# Editing an antibody Fv against a SHOCT domain-containing protein

The target was a SHOCT domain-containing protein from the Terrabacteria group.

Target sequence: MNFFRQLKEIFFMGHLSDLEKQMIERIDQAQDPELKQMYSELEKMLQRGTISEKGYAKMKAMIEERFYV

Starting Fv, with heavy and light chains each numbered sequentially: VH: QVQLVQSGAEVKKPGASVKVSCKASGYTFDGNMVSWVRQAPGQGIEWMGWINDKLDRINYAQKVQGRVTMTTDRSTSTAYMDLRSLRSDDTAVYYCARNQRGQPSSGRRASYKAVWGQGTTVTVSS VL: DVVMTQSPLSLPVTLGQPASISCRSSQSLLSSSGNNMLNWFQQRPGQSPRRLIYKVSNRSSGVPDRFSGSGSGTDFTLKISRVEAEDVGFYYCMQGLDGTYTFGGGTKVEIK

Predicted starting complex, target first:
């Protein structure tokens, strides 16, 4: 199940914190192409209210920190 | 095994530019973030910036903002650092470093392996 | 701007004895991900730097277990349990919070 499929399922269930937990778990396991796609969508999801500011900050940092020297 | 090979030593005059290359061999891993540091003679390590090709992000250290451009060429697995308007205090050994990411195994997180180039000496003198 | 303060600047040690290097940051290095963004680097004489420890306490591949890191927030320590001849060189801490890097001033480890 890809990232966007899980988003649709959580949105219809009406609980954003469960979505954020699932996204965080997925980021930890994602390969680079999916990671880049997730990264590019975070700001849109924040603007739409799909994720919280706290969830956005955490996920953005998790993805970026994957590449630290 | 991934190896980073940097271009050779440069001697430049103040006001010139230098472009240092950093080529990855053994391109079997997707370490596409390249960090650049420098070390002046007898001094510590100073961060210059990084380019992250995976996330389409670039970040330059404030001290060199406006004088530096970092690029990559994916077809040759080569990163470049172009430093302009050189001054004598730009004299340093310049290093590239790449974070080589391993694949997760047995449910574990991906491990990271940092690889460094051999260094490129840039001497700026009048 | 994050200021990184390392001590001592010079650390003469006897072979087989422990060594300890301190690094202090001017602000917390705890990121939004829950990681303390502090790495340790070694530079042997005439060589490129190499990473020893990332995110406080994780040893990089190929780093002997005599190297360990600890700390949180603003205070961090690198320990070498038994110094060997190949440990001679400079050691640098580096903060990596929010995608900017700042190195400490370095600690020279040498055998007395």
């Amino acid at each position: 199940m890809n990232f966007f499929r899980q988003l649709k399922e959580i949105f219809f269930m009406g609980h954003l914190s469960d979505l954020e937990k699932q996204m965080i778990e997925r980021i930890d396991q994602a390969q680079d192409p999916e990671l880049k796609q997730m990264y590019s969508e975070l700001e849109k999801m924040l603007q739409r209210g799909t994720i919280s500011e706290k969830g956005y900050a955490k996920m953005k940092a998790m993805i970026e920190e994957r590449f630290y020297v | 095994q991934v190896q980073l090979v940097q271009s050779g030593a440069e001697v430049k005059k103040p006001g010139a530019s230098v472009k240092v290359s950093c080529k990855a061999s053994g391109y079997t891993f997707d370490g596409n973030m390249v960090s650049w540091v420098r070390q002046a003679p007898g001094q510590g390590i100073e961060w210059m910036g990084w380019i992250n090709d995976k996330l389409d992000r670039i970040n330059y250290a404030q001290k060199v903002q406006g004088r530096v451009t970092m690029t990559t060429d994916r077809s040759t697995s080569t990163a470049y650092m172009d430093l302009r308007s050189l001054r004598s205090d730009d004299t340093a050994v310049y290093y590239c470093a790449r974070n080589q990411r391993g694949q997760p195994s047995s449910g574990r997180r991906a491990s990271y392996k940092a690889v460094w180039g051999q260094g490129t000496t840039v001497t700026v003198s009048s | 701007d994050v200021v990184m303060t390392q001590s001592p600047l010079s650390l003469p040690v006897t072979l087989g004895q422990p060594a300890s290097i301190s690094c202090r940051s001017s602000q917390s290095l705890l990121s939004s991900s829950g990681n303390n963004m502090l790495n340790w680097f070694q530079q042997r004489p005439g060589q490129s730097p190499r990473r020893l420890i990332y995110k406080v306490s994780n040893r990089s591949s190929g780093v002997p277990d005599r190297f360990s890191g600890s700390g949180s927030g603003t205070d961090f320590t690198l320990k070498i349990s038994r110094v060997e001849a190949e440990d001679v060189g400079f050691y640098y801490c580096m903060q990596g919070l929010d995608g900017t890097y700042t190195f400490g001033g370095g600690t020279k480890v040498e055998i007395k």

All structures and binding effects here were computed rather than measured, and may be mistaken.

## Around the target's C-terminal end

With heavy N99D + light S32L in place, the Fv was predicted to bind worse than the reference, initially the starting design. Heavy N99, in CDR-H3, had hydrogen-bonded to the backbone of target F67 and Y68, whereas aspartate only packed on target V69. Light L32, in CDR-L1, kept the contact with target A57 and added a backbone hydrogen bond to target K58. Aspartate lacks asparagine's amide donor, a possible cause, though the edits were not separated.

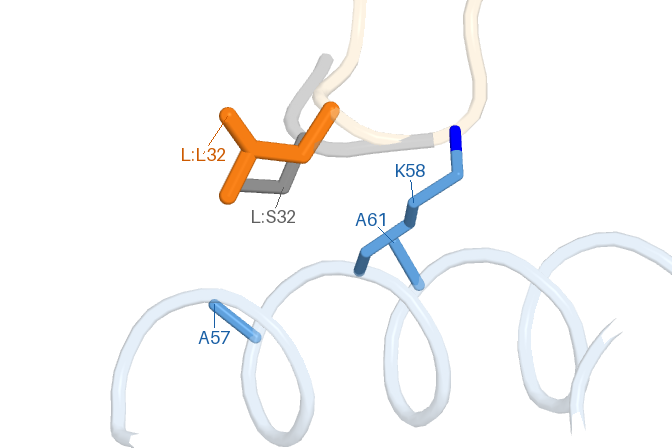
Light S32L near target A57, K58 and A61, with the old side chain gray, the new one orange and target residues blue. Here and below, any dashes link polar atoms that lie close in one sampled model; a bond that most other predictions lack is treated as absent in the text.

Taken together, light N39L + K55Y appeared to disfavor binding in the model. Leucine at light 39 gave up a hydrogen bond to the backbone of target V69 and scarcely reached that residue. Tyrosine at light 55, in CDR-L2, bonded to the backbone of target E65, where lysine had made no lasting contact. Trading one backbone bond for another did not obviously explain the decline.

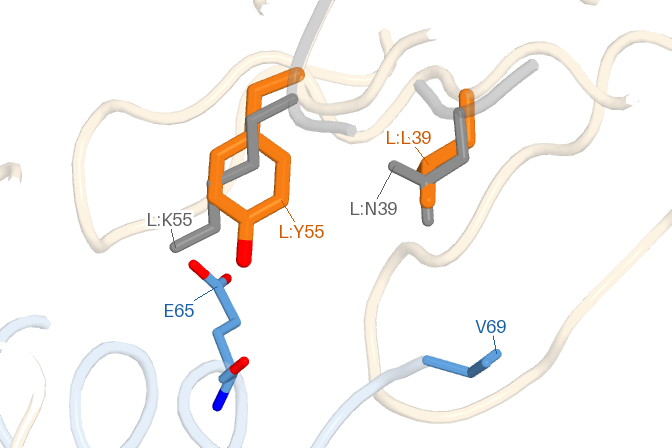
Light N39L + K55Y with target E65 and V69.

The mutant with light S31D + D98W fell far short of the reference in predicted binding, and could not be placed confidently on the target. Light S31 had hydrogen-bonded to target E65, so aspartate probably set two negative charges together. Light D98, in CDR-L3, had only grazed target Y68, and tryptophan added considerable bulk there. Either edit could have been responsible.

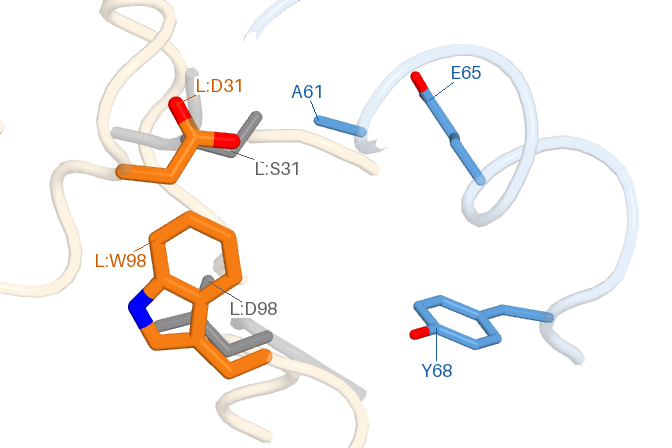
Light S31D + D98W with target A61, E65 and Y68.

## The heavy-chain loops and light position 32

Heavy L55Q was computed to perform far below the reference. This CDR-H2 leucine had nestled against target Y39, I63, E64 and F67, a largely hydrophobic patch. With glutamine, no reliable binding arrangement emerged, suggesting that a polar amide could not replace the nonpolar packing.

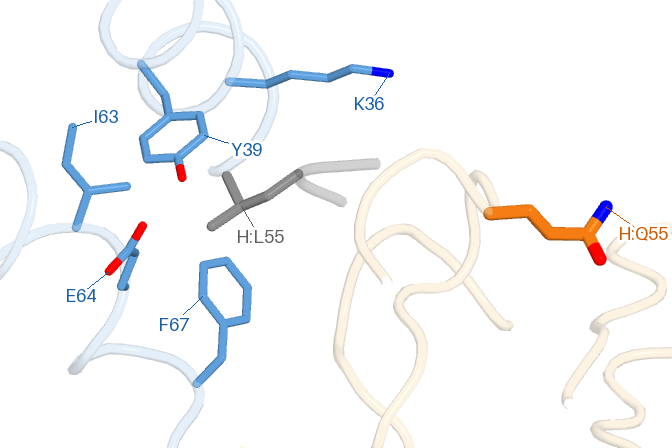
Heavy L55Q, overlaid on the reference pose, with target K36, Y39, I63, E64 and F67.

For heavy R101L, the prediction was about equivalent to the reference. The CDR-H3 arginine had formed a salt bridge with target D32 but also sat near the like-charged target R66. Leucine had neither interaction and just brushed target D32, so the lost attraction and relieved repulsion may have cancelled.

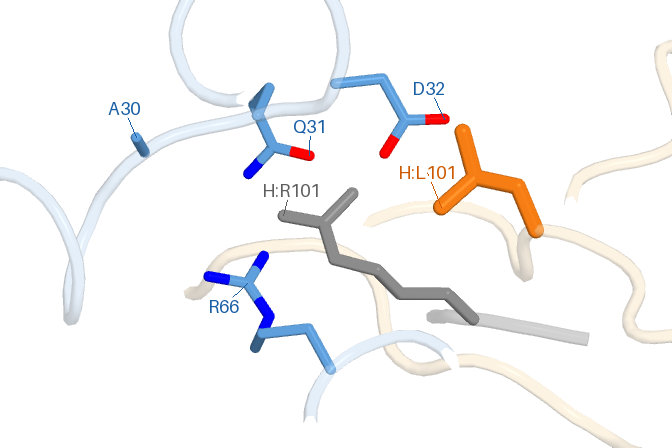
Heavy R101L with target A30, Q31, D32 and R66.

With light S32I, modelled binding was weaker. Isoleucine kept serine's contact with target A57 and added packing and a backbone hydrogen bond at target K58. Elsewhere, heavy N99 lost its bond to target F67, light G99 its bond to target Y68, and heavy R109 its packing against target D28. The larger side chain may have gained local contact by shifting the rest of the interface.

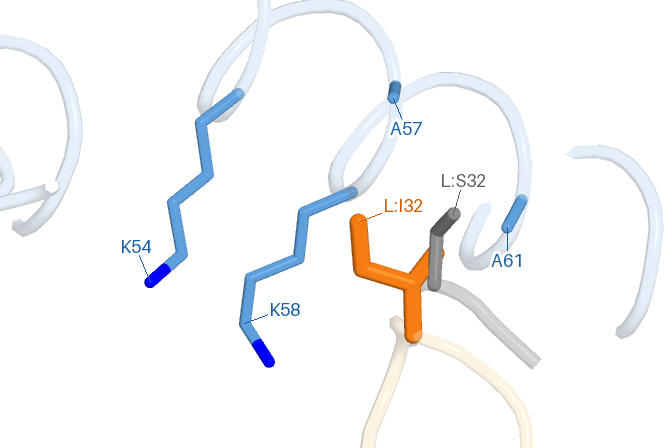
Light S32I with target K54, A57, K58 and A61.

Heavy L55Y + A97V appeared to disfavor binding strongly in the prediction, which left the pose uncertain. Tyrosine replaced the leucine in the hydrophobic patch, and valine enlarged a CDR-H3 residue that had lightly touched target V69. Alongside the glutamine result, this suggested that the patch needed leucine's size as well as its nonpolar character, although valine may have contributed.

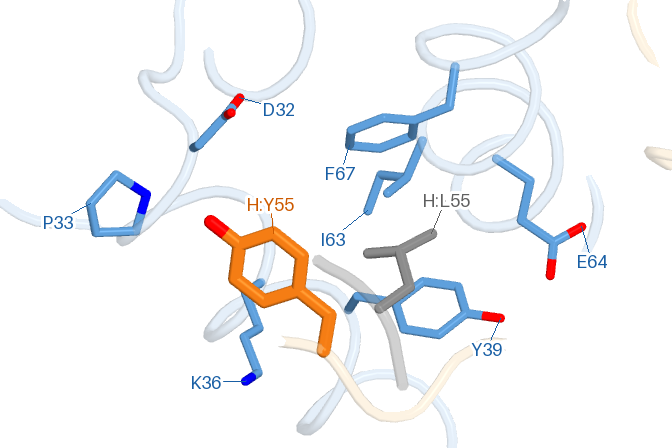
Heavy L55Y, overlaid on the reference pose, with target D32, P33, K36, Y39, I63, E64 and F67.

The heavy P104F mutant roughly matched the reference in expected binding. The CDR-H3 proline had only skimmed target Q31, and phenylalanine found no consistent partner. This position seemed too peripheral for an aromatic ring to help.

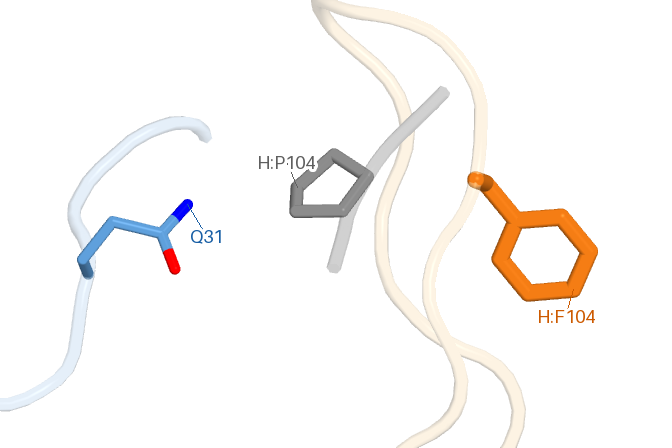
Heavy P104F with target Q31.

## CDR-L1, CDR-L3 and the surrounding loops

Heavy R101Q + light S33Y ranked far below the reference in computed binding. Heavy Q101 lost the salt bridge to target D32 and barely reached target R66. Light Y33 still lay against target A61 and M62, but lacked serine's hydrogen bonds to target K58 and E65. Light N35 picked up a bond to target K8, hinting at a shifted pose. Since heavy R101L had been tolerated, tyrosine was the likelier, though unproven, cause.

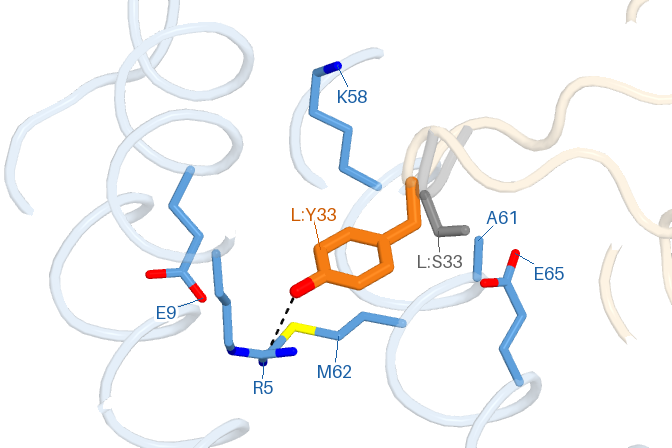
Light S33Y, with the reference Fv overlaid on the new pose, near target R5, E9, K58, A61, M62 and E65.

For light G99W, the predicted outcome was worse than the reference. The CDR-L3 glycine had made a backbone hydrogen bond to target Y68, whereas tryptophan leaned on target E64 instead. Light N39 and Y101 each lost a contact with target V69, so the large ring plausibly disturbed the seating of the target's tail.

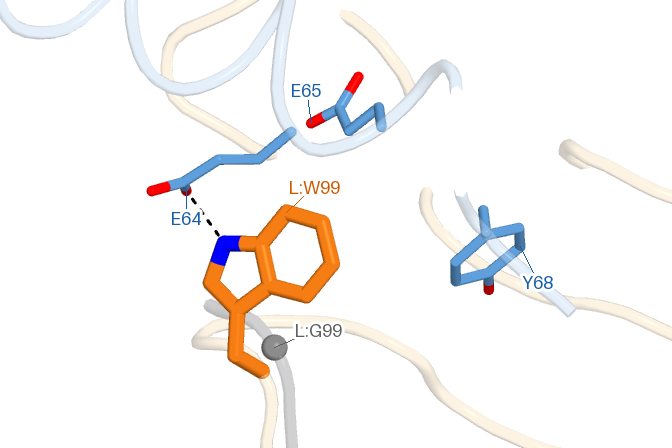
Light G99W with target E64, E65 and Y68.

With light S33N, the Fv was predicted to bind about as well as before. Like serine, asparagine hydrogen-bonded to target K58 and E65 and packed against target A61 and M62. Light G99 and Y101 lost bonds to the target's tail without evident cost. A compact polar side chain seemed sufficient at light 33.

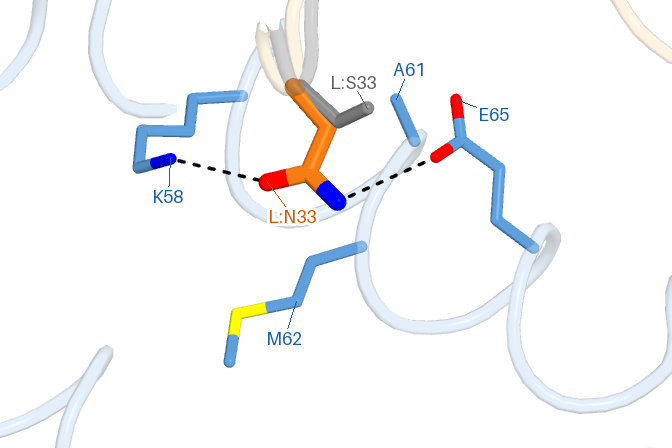
Light S33N, with the reference Fv overlaid on the new pose, near target K58, A61, M62 and E65.

Heavy D53G + light G99S appeared binding-neutral in the model. Heavy 53, in CDR-H2, had no persistent target contact in either form. Light S99 exchanged glycine's bond to target Y68 for one to target E64. This suggested that tryptophan's bulk, more than the lost bond, had been the trouble at that position.

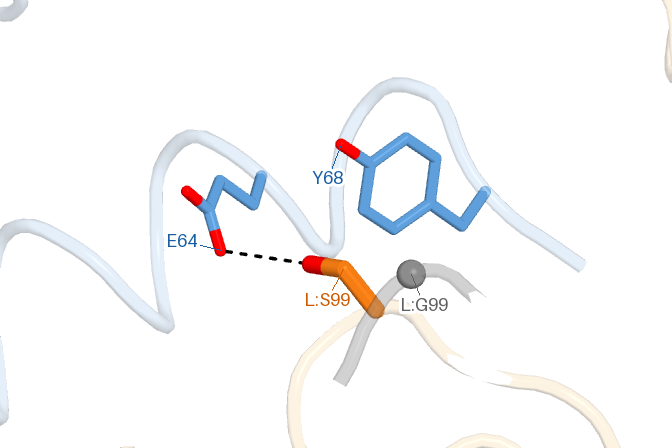
Light G99S with target E64 and Y68.

The light D98G mutant was predicted to outbind the reference, and replaced it. Aspartate and glycine both only grazed target Y68, so direct contacts did not explain the gain. Heavy R74 moved away from the like-charged target K36, but that had also happened in neutral mutants. Removing a negative charge facing a helix that carried target E64 and E65 may have helped, as may a more flexible loop.

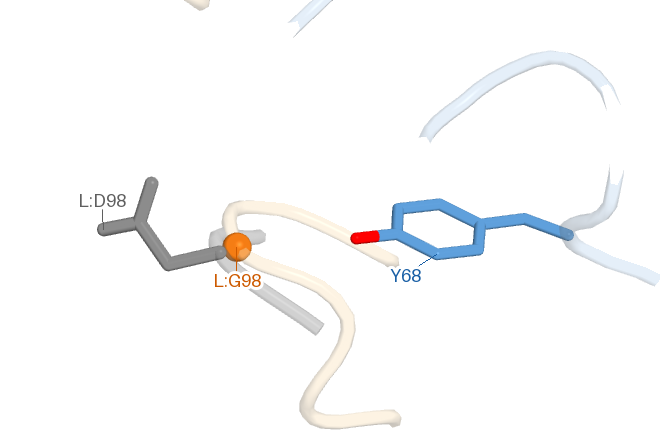
Light D98G with target Y68.

## The rim near target D32, A57 and Y68

Heavy N32G + light G96S outperformed the light D98G reference in the computation, and both edits were carried forward. Heavy 32, in CDR-H1, went from faint contact with target D32 and F67 to faint contact with F67 alone. Light 96 stayed marginal to target Y68. Heavy N99 gained a bond to the backbone of target R66, while the heavy R101 salt bridge and the light N39 bond to target V69 disappeared. The loops may have settled differently, but neither edit could be credited alone.

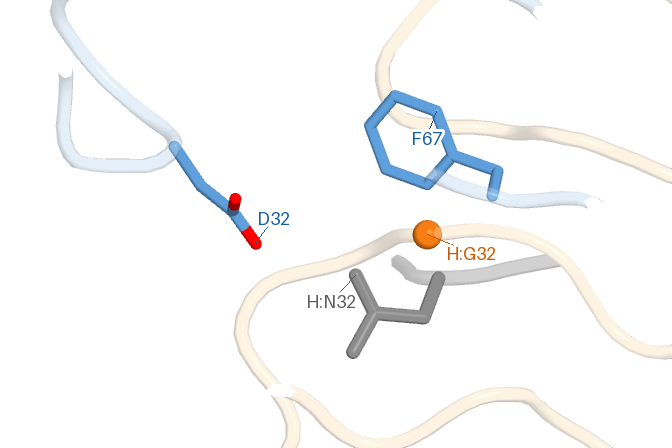
Heavy N32G with target D32 and F67.

For light S32I + G98D, modelled binding was worse than the reference. Isoleucine again added contacts with target K58, while light S33 lost its packing on target A61. The restored aspartate still hardly touched target Y68. Both directions agreed with the earlier single edits, and neither was kept.

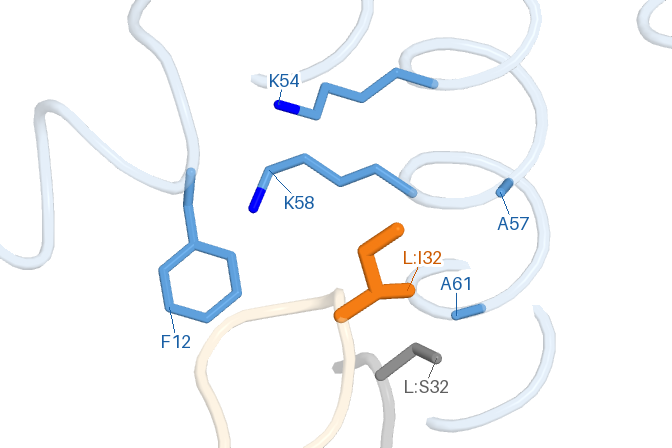
Light S32I with target F12, K54, A57, K58 and A61.

With heavy K54L + light S32A, the Fv was predicted to bind better, and it became the reference. Heavy K54, in CDR-H2, had by then lost its original salt bridge to target D32 and rested against target K36 and F67. Leucine kept those contacts, added packing on target D32 and removed a positive charge beside target K36, which plausibly helped. Light A32 retained the contact with target A57 without added bulk, and light F41 regained packing on target V69. The edits' separate shares remained unknown.

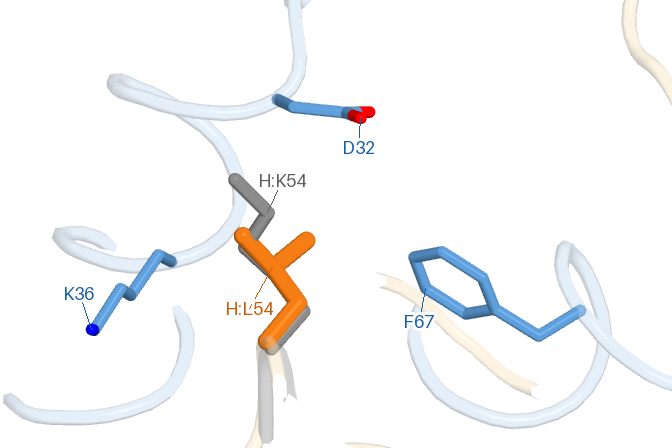
Heavy K54L with target D32, K36 and F67.

## The whole interface

The best design carried heavy N32G + K54L and light S32A + G96S + D98G. It was predicted to bind far better than the start, with a confidently modelled interface.

Final sequence: VH: QVQLVQSGAEVKKPGASVKVSCKASGYTFDGGMVSWVRQAPGQGIEWMGWINDLLDRINYAQKVQGRVTMTTDRSTSTAYMDLRSLRSDDTAVYYCARNQRGQPSSGRRASYKAVWGQGTTVTVSS VL: DVVMTQSPLSLPVTLGQPASISCRSSQSLLSASGNNMLNWFQQRPGQSPRRLIYKVSNRSSGVPDRFSGSGSGTDFTLKISRVEAEDVGFYYCMQSLGGTYTFGGGTKVEIK

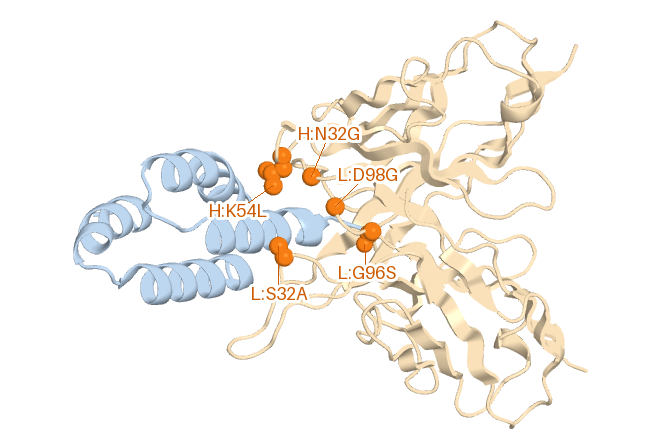
The final complex, with the target pale blue, the Fv pale orange and side chains that differ from the start as orange spheres.

The predictions favored leucine at heavy 55, against target Y39, I63, E64 and F67, with heavy L54 extending that nonpolar surface and heavy R57 forming a salt bridge to target E64. At the target's C-terminal end, they favored an amide at heavy 99 for backbone hydrogen bonds, with light M37, F41 and Y101 packing around target Y68 and V69.

Along target A57 to E65, the preferred side chains were small: serine at light 31, serine or alanine at light 32, and serine or asparagine at light 33, with positions 31 and 33 hydrogen-bonding to target E65. Glycine was favored over aspartate at light 98, while heavy 101 and 104 each tolerated a nonpolar replacement.

The predictions argued against glutamine at heavy 55 and bulk at light 32 or 99. Less certainly, because these edits came in pairs, they also discouraged tyrosine at heavy 55 or light 33, tryptophan at light 98, and aspartate at light 31 or heavy 99.